Target, a PadR N-terminal domain-containing transcription regulator from Actinomycetes: MENLGRITPATAMVLEVLLSVDSVWGLQVVKDVGKKPGTVYPILDRLEAAGWVQGEWDSTEERKGPRRRYYRLVAEARPLASEYVKVQQAKAPSPASRPSPVMSEEQWCGA

Starting design, a 69-residue minibinder: DEEEEEYERTDEVFDAAEDEFKKAKSDKSYQRIMRRFLRNFRERFGSGSSVRALAIFMMDYWAEFRARQ

The two are predicted to dock like this:
Amino acid sequence: MENLGRITPATAMVLEVLLSVDSVWGLQVVKDVGKKPGTVYPILDRLEAAGWVQGEWDSTEERKGPRRRYYRLVAEARPLASEYVKVQQAKAPSPASRPSPVMSEEQWCGA
Amino acid sequence: DEEEEEYERTDEVFDAAEDEFKKAKSDKSYQRIMRRFLRNFRERFGSGSSVRALAIFMMDYWAEFRARQ
């Protein structure tokens, strides 16, 4: 399982969805994340290539035509993914204006 | 870095494929679109996770269309 290093906010959102379910269809992730498929699907595939996510084609039926691909986090990746999501959530809920009260007009260019 | 840039470039291809799929009215049209986009994508960006991601998206999108029929 490869180290992801620094991840984008979109990747953290995908990880959050994966943490909330046992497995999930890629279009459901798109819906839940609210990003375009061109953002979500490469993230899912990269996570799979890095060994964080396992994808499986729908094997419940021998259907003619297209099958769906479902994704799940690999068990050892779940605590690491949880850490990434927690870091992202800590930044998102906090107001950016909550630094030291010494935010001066000089740095705030006249607003 | 390179992965971030690849995402940005592939996003346009995914948008174009989605637009074509919205117009597709038969399984034959959908399969033709898939073959064209995968071939063109592979030639421009090489074989890799981005080509695979596009293929999976197109299969999922087609499955959704069939489910609504």

The site centers on a target helix bearing P37, G38, Y41, P42 and D45, flanked by W25, L27, W57 and the stretch from P66 to R69. The binder lays helix 1 near G38 and runs helix 3 across Y41 toward P66. All structures and binding outcomes here are model predictions rather than assay measurements.

The first design is Y7Q/T10V. Y7 rests against the target's P42, and T10 grazes G38 and P42. The change seems to help predicted binding, and this becomes the current lead. Q7 hydrogen-bonds to the target's G38 backbone, V10 stays peripheral, and the binder's D11 gains a bond to the T39 backbone. Exposed backbone probably welcomes these polar partners.

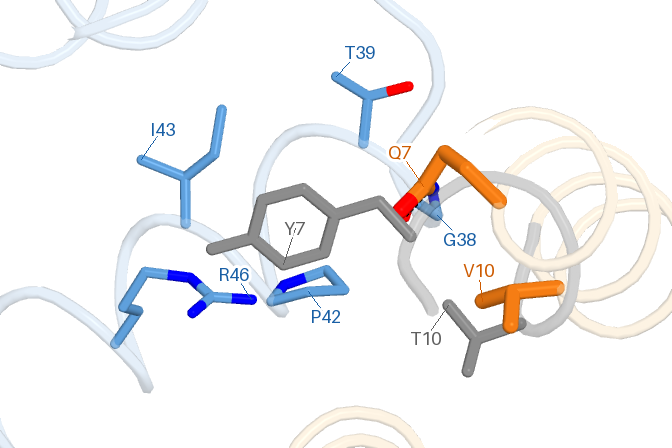
Y7Q/T10V beside the target's G38, T39 and P42, with old side chains gray, new ones orange and target residues blue. The close-ups each come from a single predicted structure, whose polar contacts are dashed; the discussion ignores those that don't recur across predictions.

In F14L/E64I, the outgoing F14 covers the target's P37, G38 and Y41, while E64 lies against W25 and L27. The pair seems to diminish predicted affinity sharply. I64 keeps both neighbors, but L14 reaches only P37, and the binder's Q7 loses its backbone bond. Leucine probably cannot cover this shallow patch as a flat ring does.

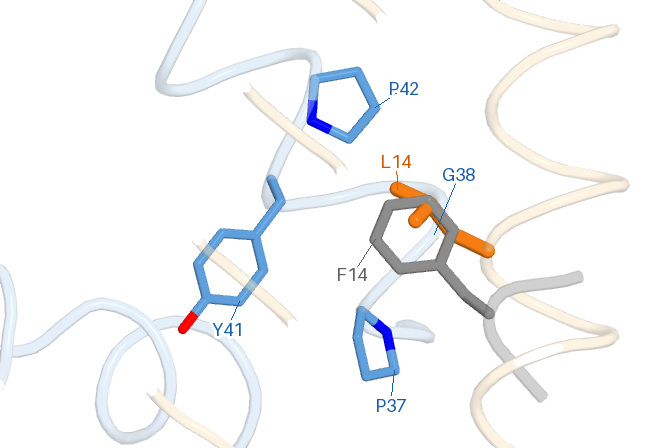
F14L with the target's P37, G38, Y41 and P42.

Q7S/A63T/A67Y replaces the glutamine bonded to the target's G38 and two alanines, A63 against its P66 and A67 skimming its R68. What this does, basically, is reduce predicted binding. T63 gains a bond to the target's P66 backbone and Y67 brushes that proline, but S7 appears too short to reach G38, which may outweigh the gain.

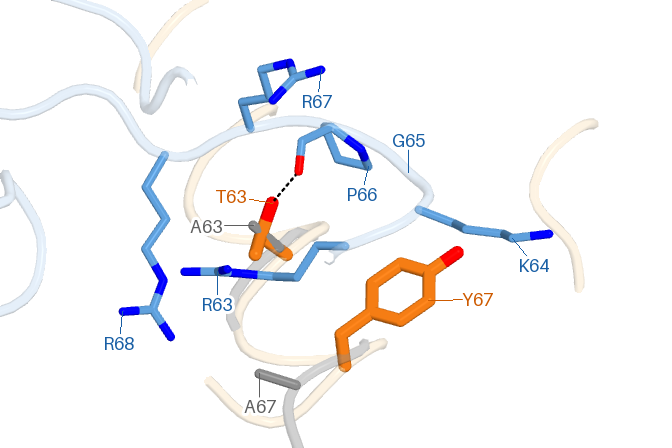
A63T/A67Y along the target's R63 to R68.

F14V/A53D/F57Y/A63T alters the binder's cover over the target's P37 and Y41 (F14, F57), Y41 and P42 (A53), and P66 (A63). Against the current lead, it ranks far lower for predicted binding. The model cannot place it reliably, so there are no contacts to read. Losing a ring and putting a carboxylate near the target's D45 are both plausible costs.

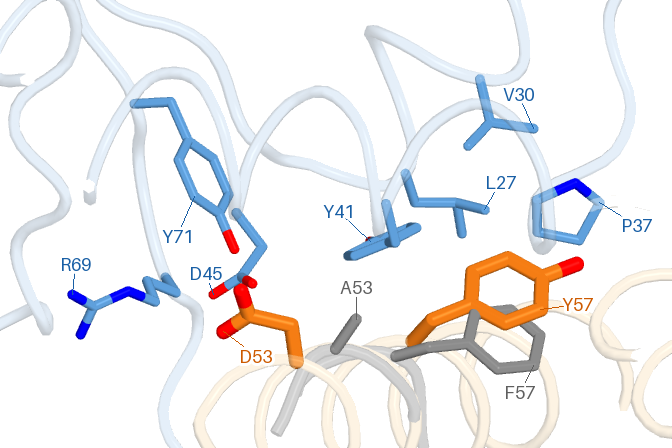
F57Y/A53D with the target's L27, P37, Y41 and D45.

Next is V10R/D11N/D60N/F65V. V10 skims the target's G38, D11 meets K36, G38 and T39, D60 bonds to Y41 and the R69 backbone, and F65 has no lasting partner. The change seems to do little to predicted binding and is not kept. Both asparagines preserve much of the aspartates' hydrogen bonding, a likely explanation, while R10 and V65 stay clear of the target.

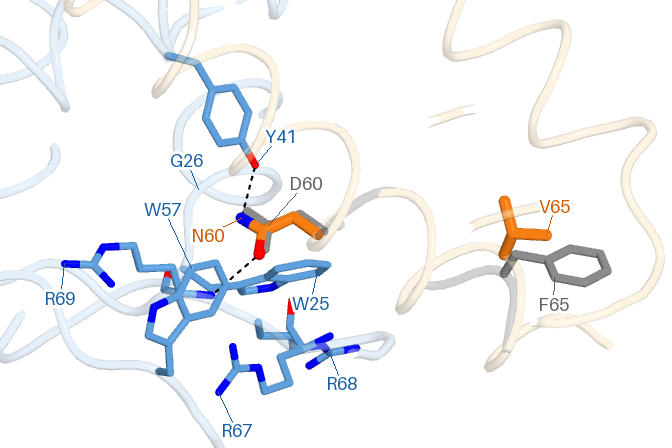
D60N/F65V with the target's W25, Y41 and R67 to R69.

F14Y/M59E changes the ring over the target's P37, G38 and Y41, and a methionine against W57 and P66. It seems to enhance predicted affinity and becomes the current lead. Y14 covers the same patch. E59 keeps the methionine's neighbors and adds a salt bridge and a backbone hydrogen bond to the target's R67. That charge pairing is the likelier contributor, though the substitutions are not separated.

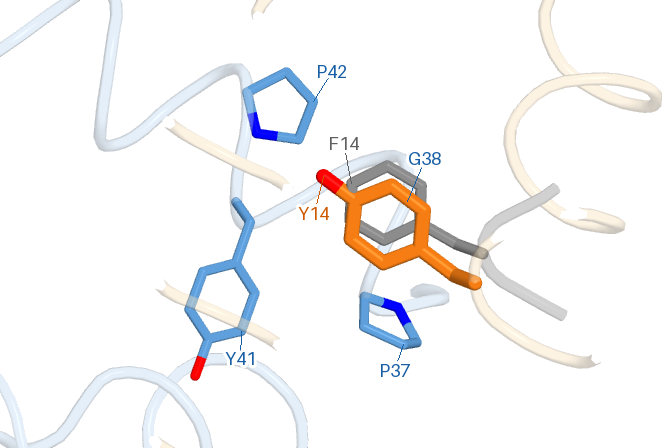
F14Y with the target's P37, G38, Y41 and P42.

Y14F/A53V/E59R/A67Y revisits that ring and the glutamate paired with the target's R67, along with A53 against its Y41, P42 and D45 and A67 near its R68. The predicted effect is to reduce binding. F14 loses the target's Y41, V53 keeps its neighbors, and Y67 finds K64 through P66. R59 retains only W57, as one might expect of a positive charge brought toward R67.

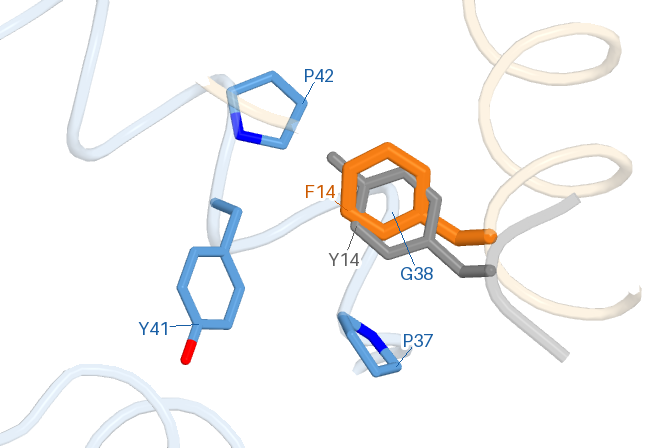
Y14F with the target's P37, G38, Y41 and P42.

In D19R/D27N/E64L/R68Q, only E64 starts with steady contacts, touching the target's W25 and forming a salt bridge with the target's R68. The variant ranks higher for predicted binding and takes over as the current lead. L64 settles against the target's W25 and L27, a nonpolar surface that plausibly suits leucine. N27 just reaches the target's K64 and G65, and any contribution from R19 or Q68 would be indirect.

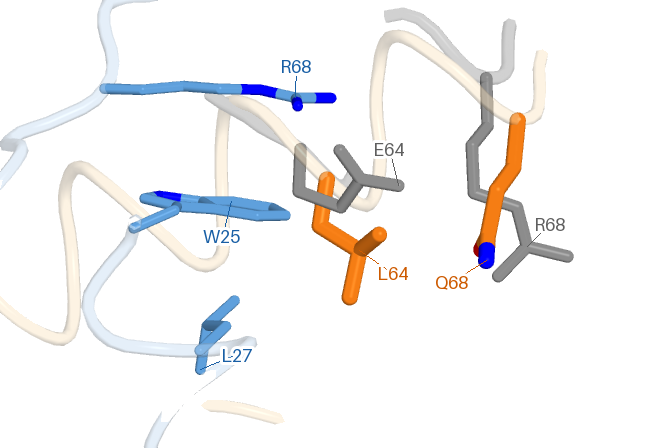
E64L/R68Q with the target's W25, L27 and R68.

Q7N/D11E/N27E/F57L takes out Q7, bonded to the target's G38 and T39, D11 against K36, N27 near K64, and F57 across L27, P37 and Y41. The change seems to hurt predicted binding badly. N7 and E27 lose contact, E11 only grazes the target's T39, and L57 no longer reaches L27. Shortening the side chains at 7 and 57 probably loosens both helices' grip.

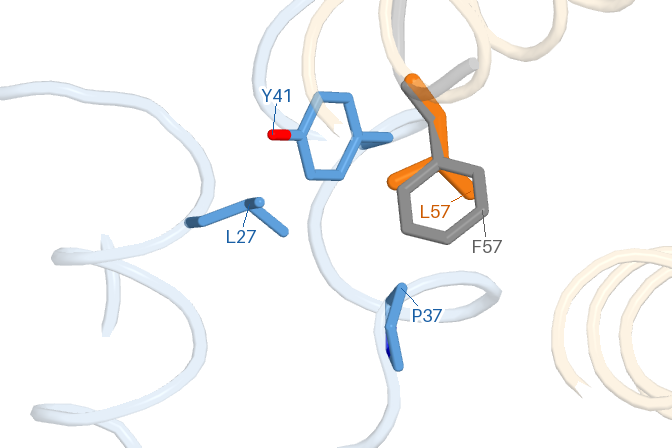
F57L with the target's L27, P37 and Y41.

D11H/E43R swaps the aspartate against the target's K36 and a glutamate outside the interface. It seems to leave predicted affinity about intact, so the current lead stays. H11 touches the target's K36, G38 and T39, while R43 finds no partner. Position 11 apparently does not need a negative charge, even beside a lysine.

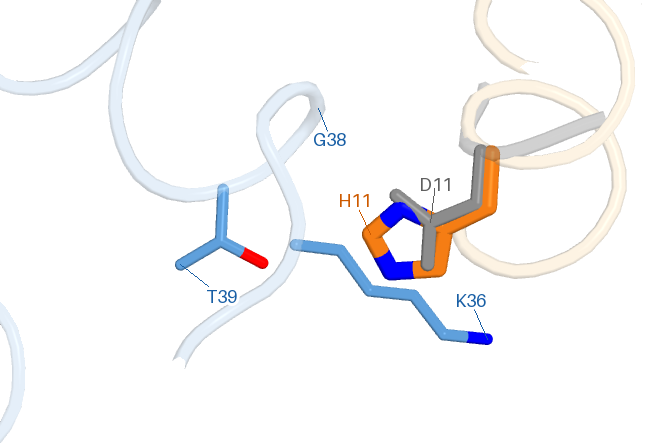
D11H with the target's K36, G38 and T39.

D11H/Y14H/I56Y/A63I repeats that histidine and replaces Y14 over the target's P37, G38 and Y41, I56 among Y41, W57 and R69, and A63 against P66. What it does is greatly reduce predicted binding. H14 shifts to the target's G38 and P42, Y56 keeps its neighbors, and I63 spreads to W25, R67 and R68. The binder's Q7 loses its backbone bond, and its R52 loses a bridge to the target's E48. A smaller ring at 14 and added bulk on helix 3 may unseat the binder.

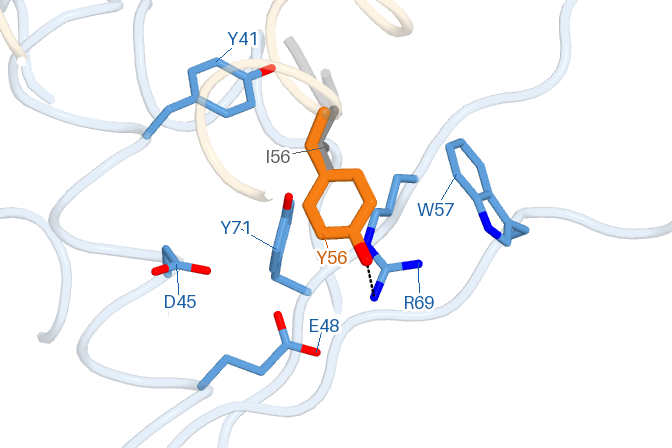
I56Y with the target's Y41, D45, E48, W57 and R69.

V10A/E18D trims V10, now against the target's G38, and E18, which grazes P37. It ranks far below the current lead for predicted binding. Neither shorter residue holds a contact. Such small losses hardly explain the drop, though both substitutions could alter how helix 1 folds or sits.

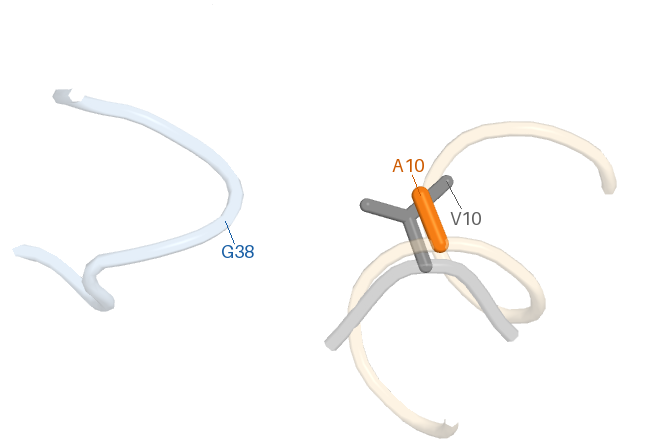
V10A with the target's G38.

In D11Y/R52N/I56K/Y61I, D11 starts against the target's K36, R52 bridges to D45 and E48, I56 sits among Y41, W57 and R69, and Y61 skims L27. The change seems to do little to predicted binding and is set aside. N52 gives up the salt bridges, but K56 takes them over while keeping the isoleucine's neighbors, which may compensate. Y11 bonds to the target's T39 and I61 meets L27, while the binder's Q7 loses its backbone bond.

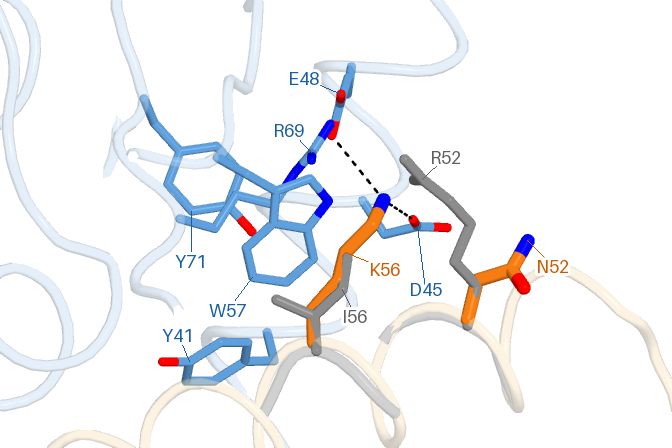
I56K/R52N with the target's Y41, D45, E48, W57 and R69.

Y14A/E18D/F57Y/A67K changes both rings over the target's P37 and Y41, plus E18 at the edge of P37 and A67 near the target's R68. It seems to diminish predicted affinity severely. Y57 keeps its contacts, but A14 and D18 have none, Q7 loses its backbone bond, and K67 puts a like charge beside the target's R68. Uncovering the patch beneath position 14 is a likely cause.

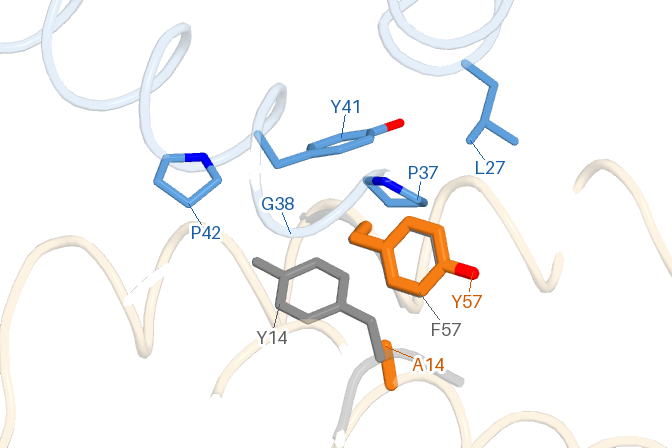
F57Y/Y14A with the target's L27, P37, G38 and Y41.

A53N/Y61R replaces the alanine against the target's Y41, P42 and D45 and the tyrosine skimming L27. Basically, it leaves predicted binding as it was, and the current lead holds. N53 keeps the target's Y41 and D45, and R61 lies against L27. There seems to be room for a modest, neutral side chain at 53.

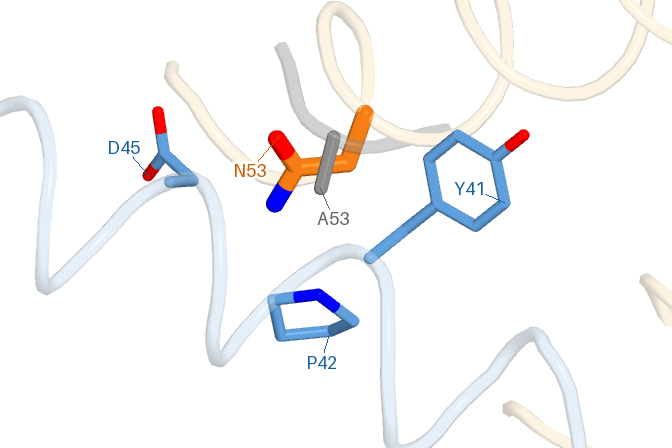
A53N with the target's Y41, P42 and D45.

R52Q/A53F/E59Q/R66G removes R52's bridges to the target's D45 and E48 and E59's to R67, and replaces A53 against Y41 and R66 against P66. It ranks far lower than the current lead for predicted binding. Q52 and G66 lose contact, Q59 bonds to the target's R67 backbone, and F53 reaches out to L44, E48 and Y71. The large ring may disturb the fit, while lost charge pairs and a helix-weakening glycine could add to the cost.

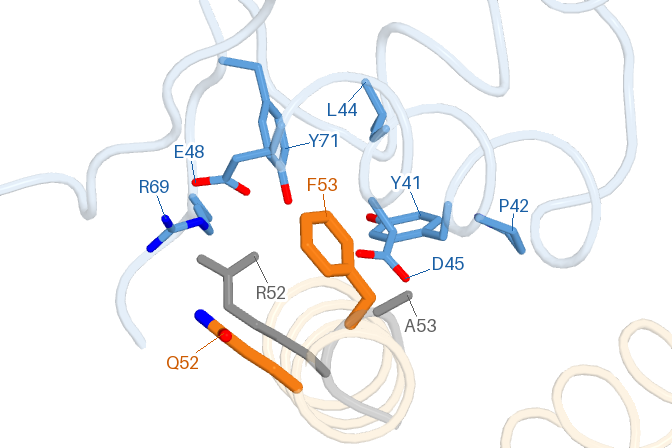
A53F/R52Q with the target's Y41, L44, D45, E48 and Y71.

In Q31R/D60N, Q31 has no steady partner, whereas D60 bonds to the target's W25, Y41 and R69 backbone. The change seems to hurt predicted binding. R31 remains unengaged, and N60 keeps its bonds to W25 and R69 but loses Y41. The earlier, tolerated D60N kept that tyrosine bond, so its loss may be what matters here.

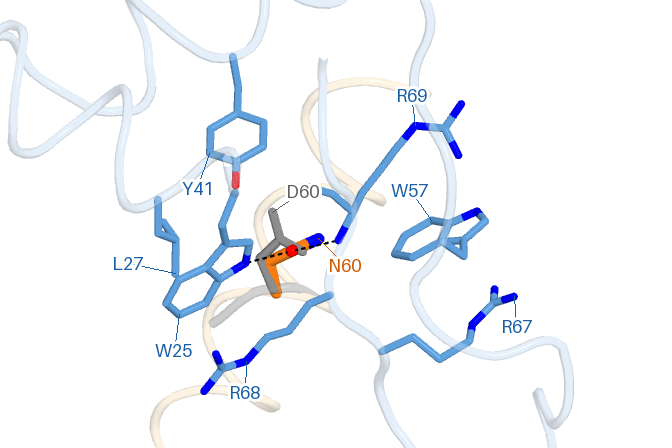
D60N with the target's W25, L27, Y41 and R69.

F21I/Q31R/F65V changes three binder residues with no steady hold on the target. It seems to enhance predicted affinity and becomes the current lead. R31 just brushes the target's E62, while I21 and V65 remain out of contact. The interface does not explain the gain, which may come from the binder's own packing.

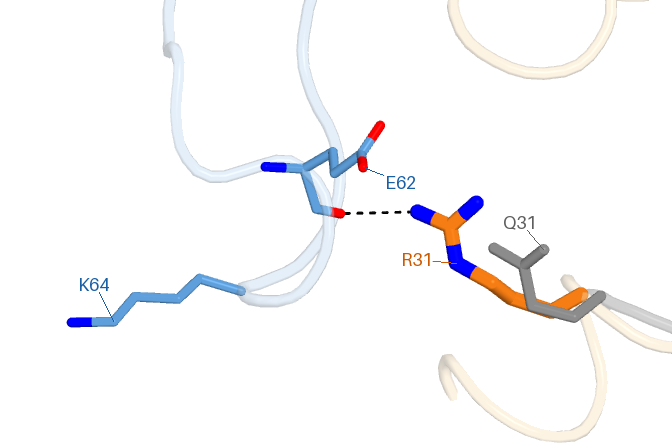
Q31R with the target's E62 and K64.

D11E/R52L replaces the aspartate against the target's K36 and the arginine bridging D45 and E48. It leaves predicted binding about where it was and is not adopted. E11 bonds to the target's G38 and T39, while L52 only grazes D45. The new bonds may offset the lost salt bridges, or those bridges may be worth little with the target's R69 so close to R52.

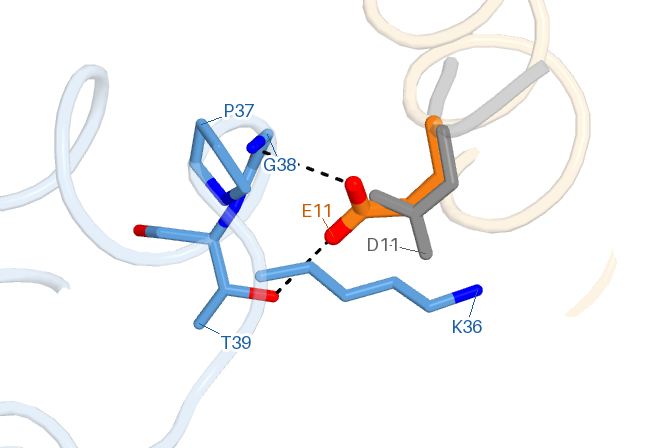
D11E with the target's K36 through T39.

The best design overall carries Y7Q/T10V/F14Y/D19R/F21I/D27N/Q31R/M59E/E64L/F65V/R68Q. It ranks far above the start for predicted binding, and its interface is modelled with confidence.

Final design: DEEEEEQERVDEVYDAAEREIKKAKSNKSYRRIMRRFLRNFRERFGSGSSVRALAIFMEDYWALVRAQQ

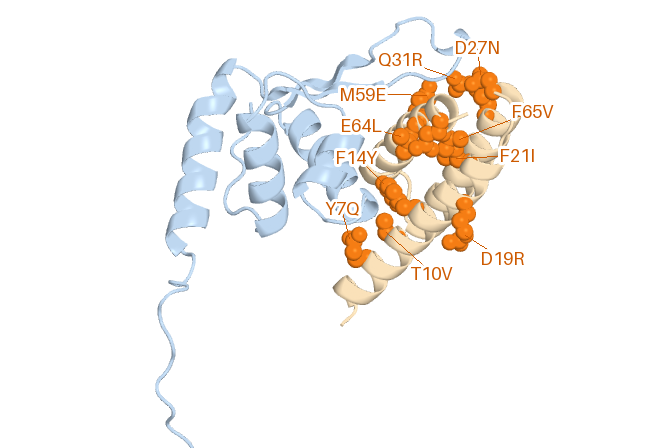
The final complex, with the target pale blue, the binder pale orange and side chains that differ from the start as orange spheres.

No substitution is tried alone, so the lessons are inferences. On helix 1, the predictions favor tyrosine or phenylalanine at binder position 14, covering the target's P37 and G38, and glutamine at 7, long enough to reach the G38 backbone. On helix 3, they favor phenylalanine at 57 across the target's L27, P37 and Y41, a small residue at 53, and isoleucine at 56 against Y41 and W57. Aspartate at 60 supplies hydrogen bonds to the target's W25, Y41 and R69 backbone, glutamate at 59 pairs with its R67, and leucine at 64 covers its W25 and L27. Binder positions 11 and 61 look permissive, and the arginine at 52, facing the target's D45 and E48, is replaceable in some settings.

The predictions disfavor designs that shrink binder residues 7, 14 or 18, replace F57, put a ring or an acid at 53, enlarge A63, or place positive charge at 59 or 67 beside the target's arginines.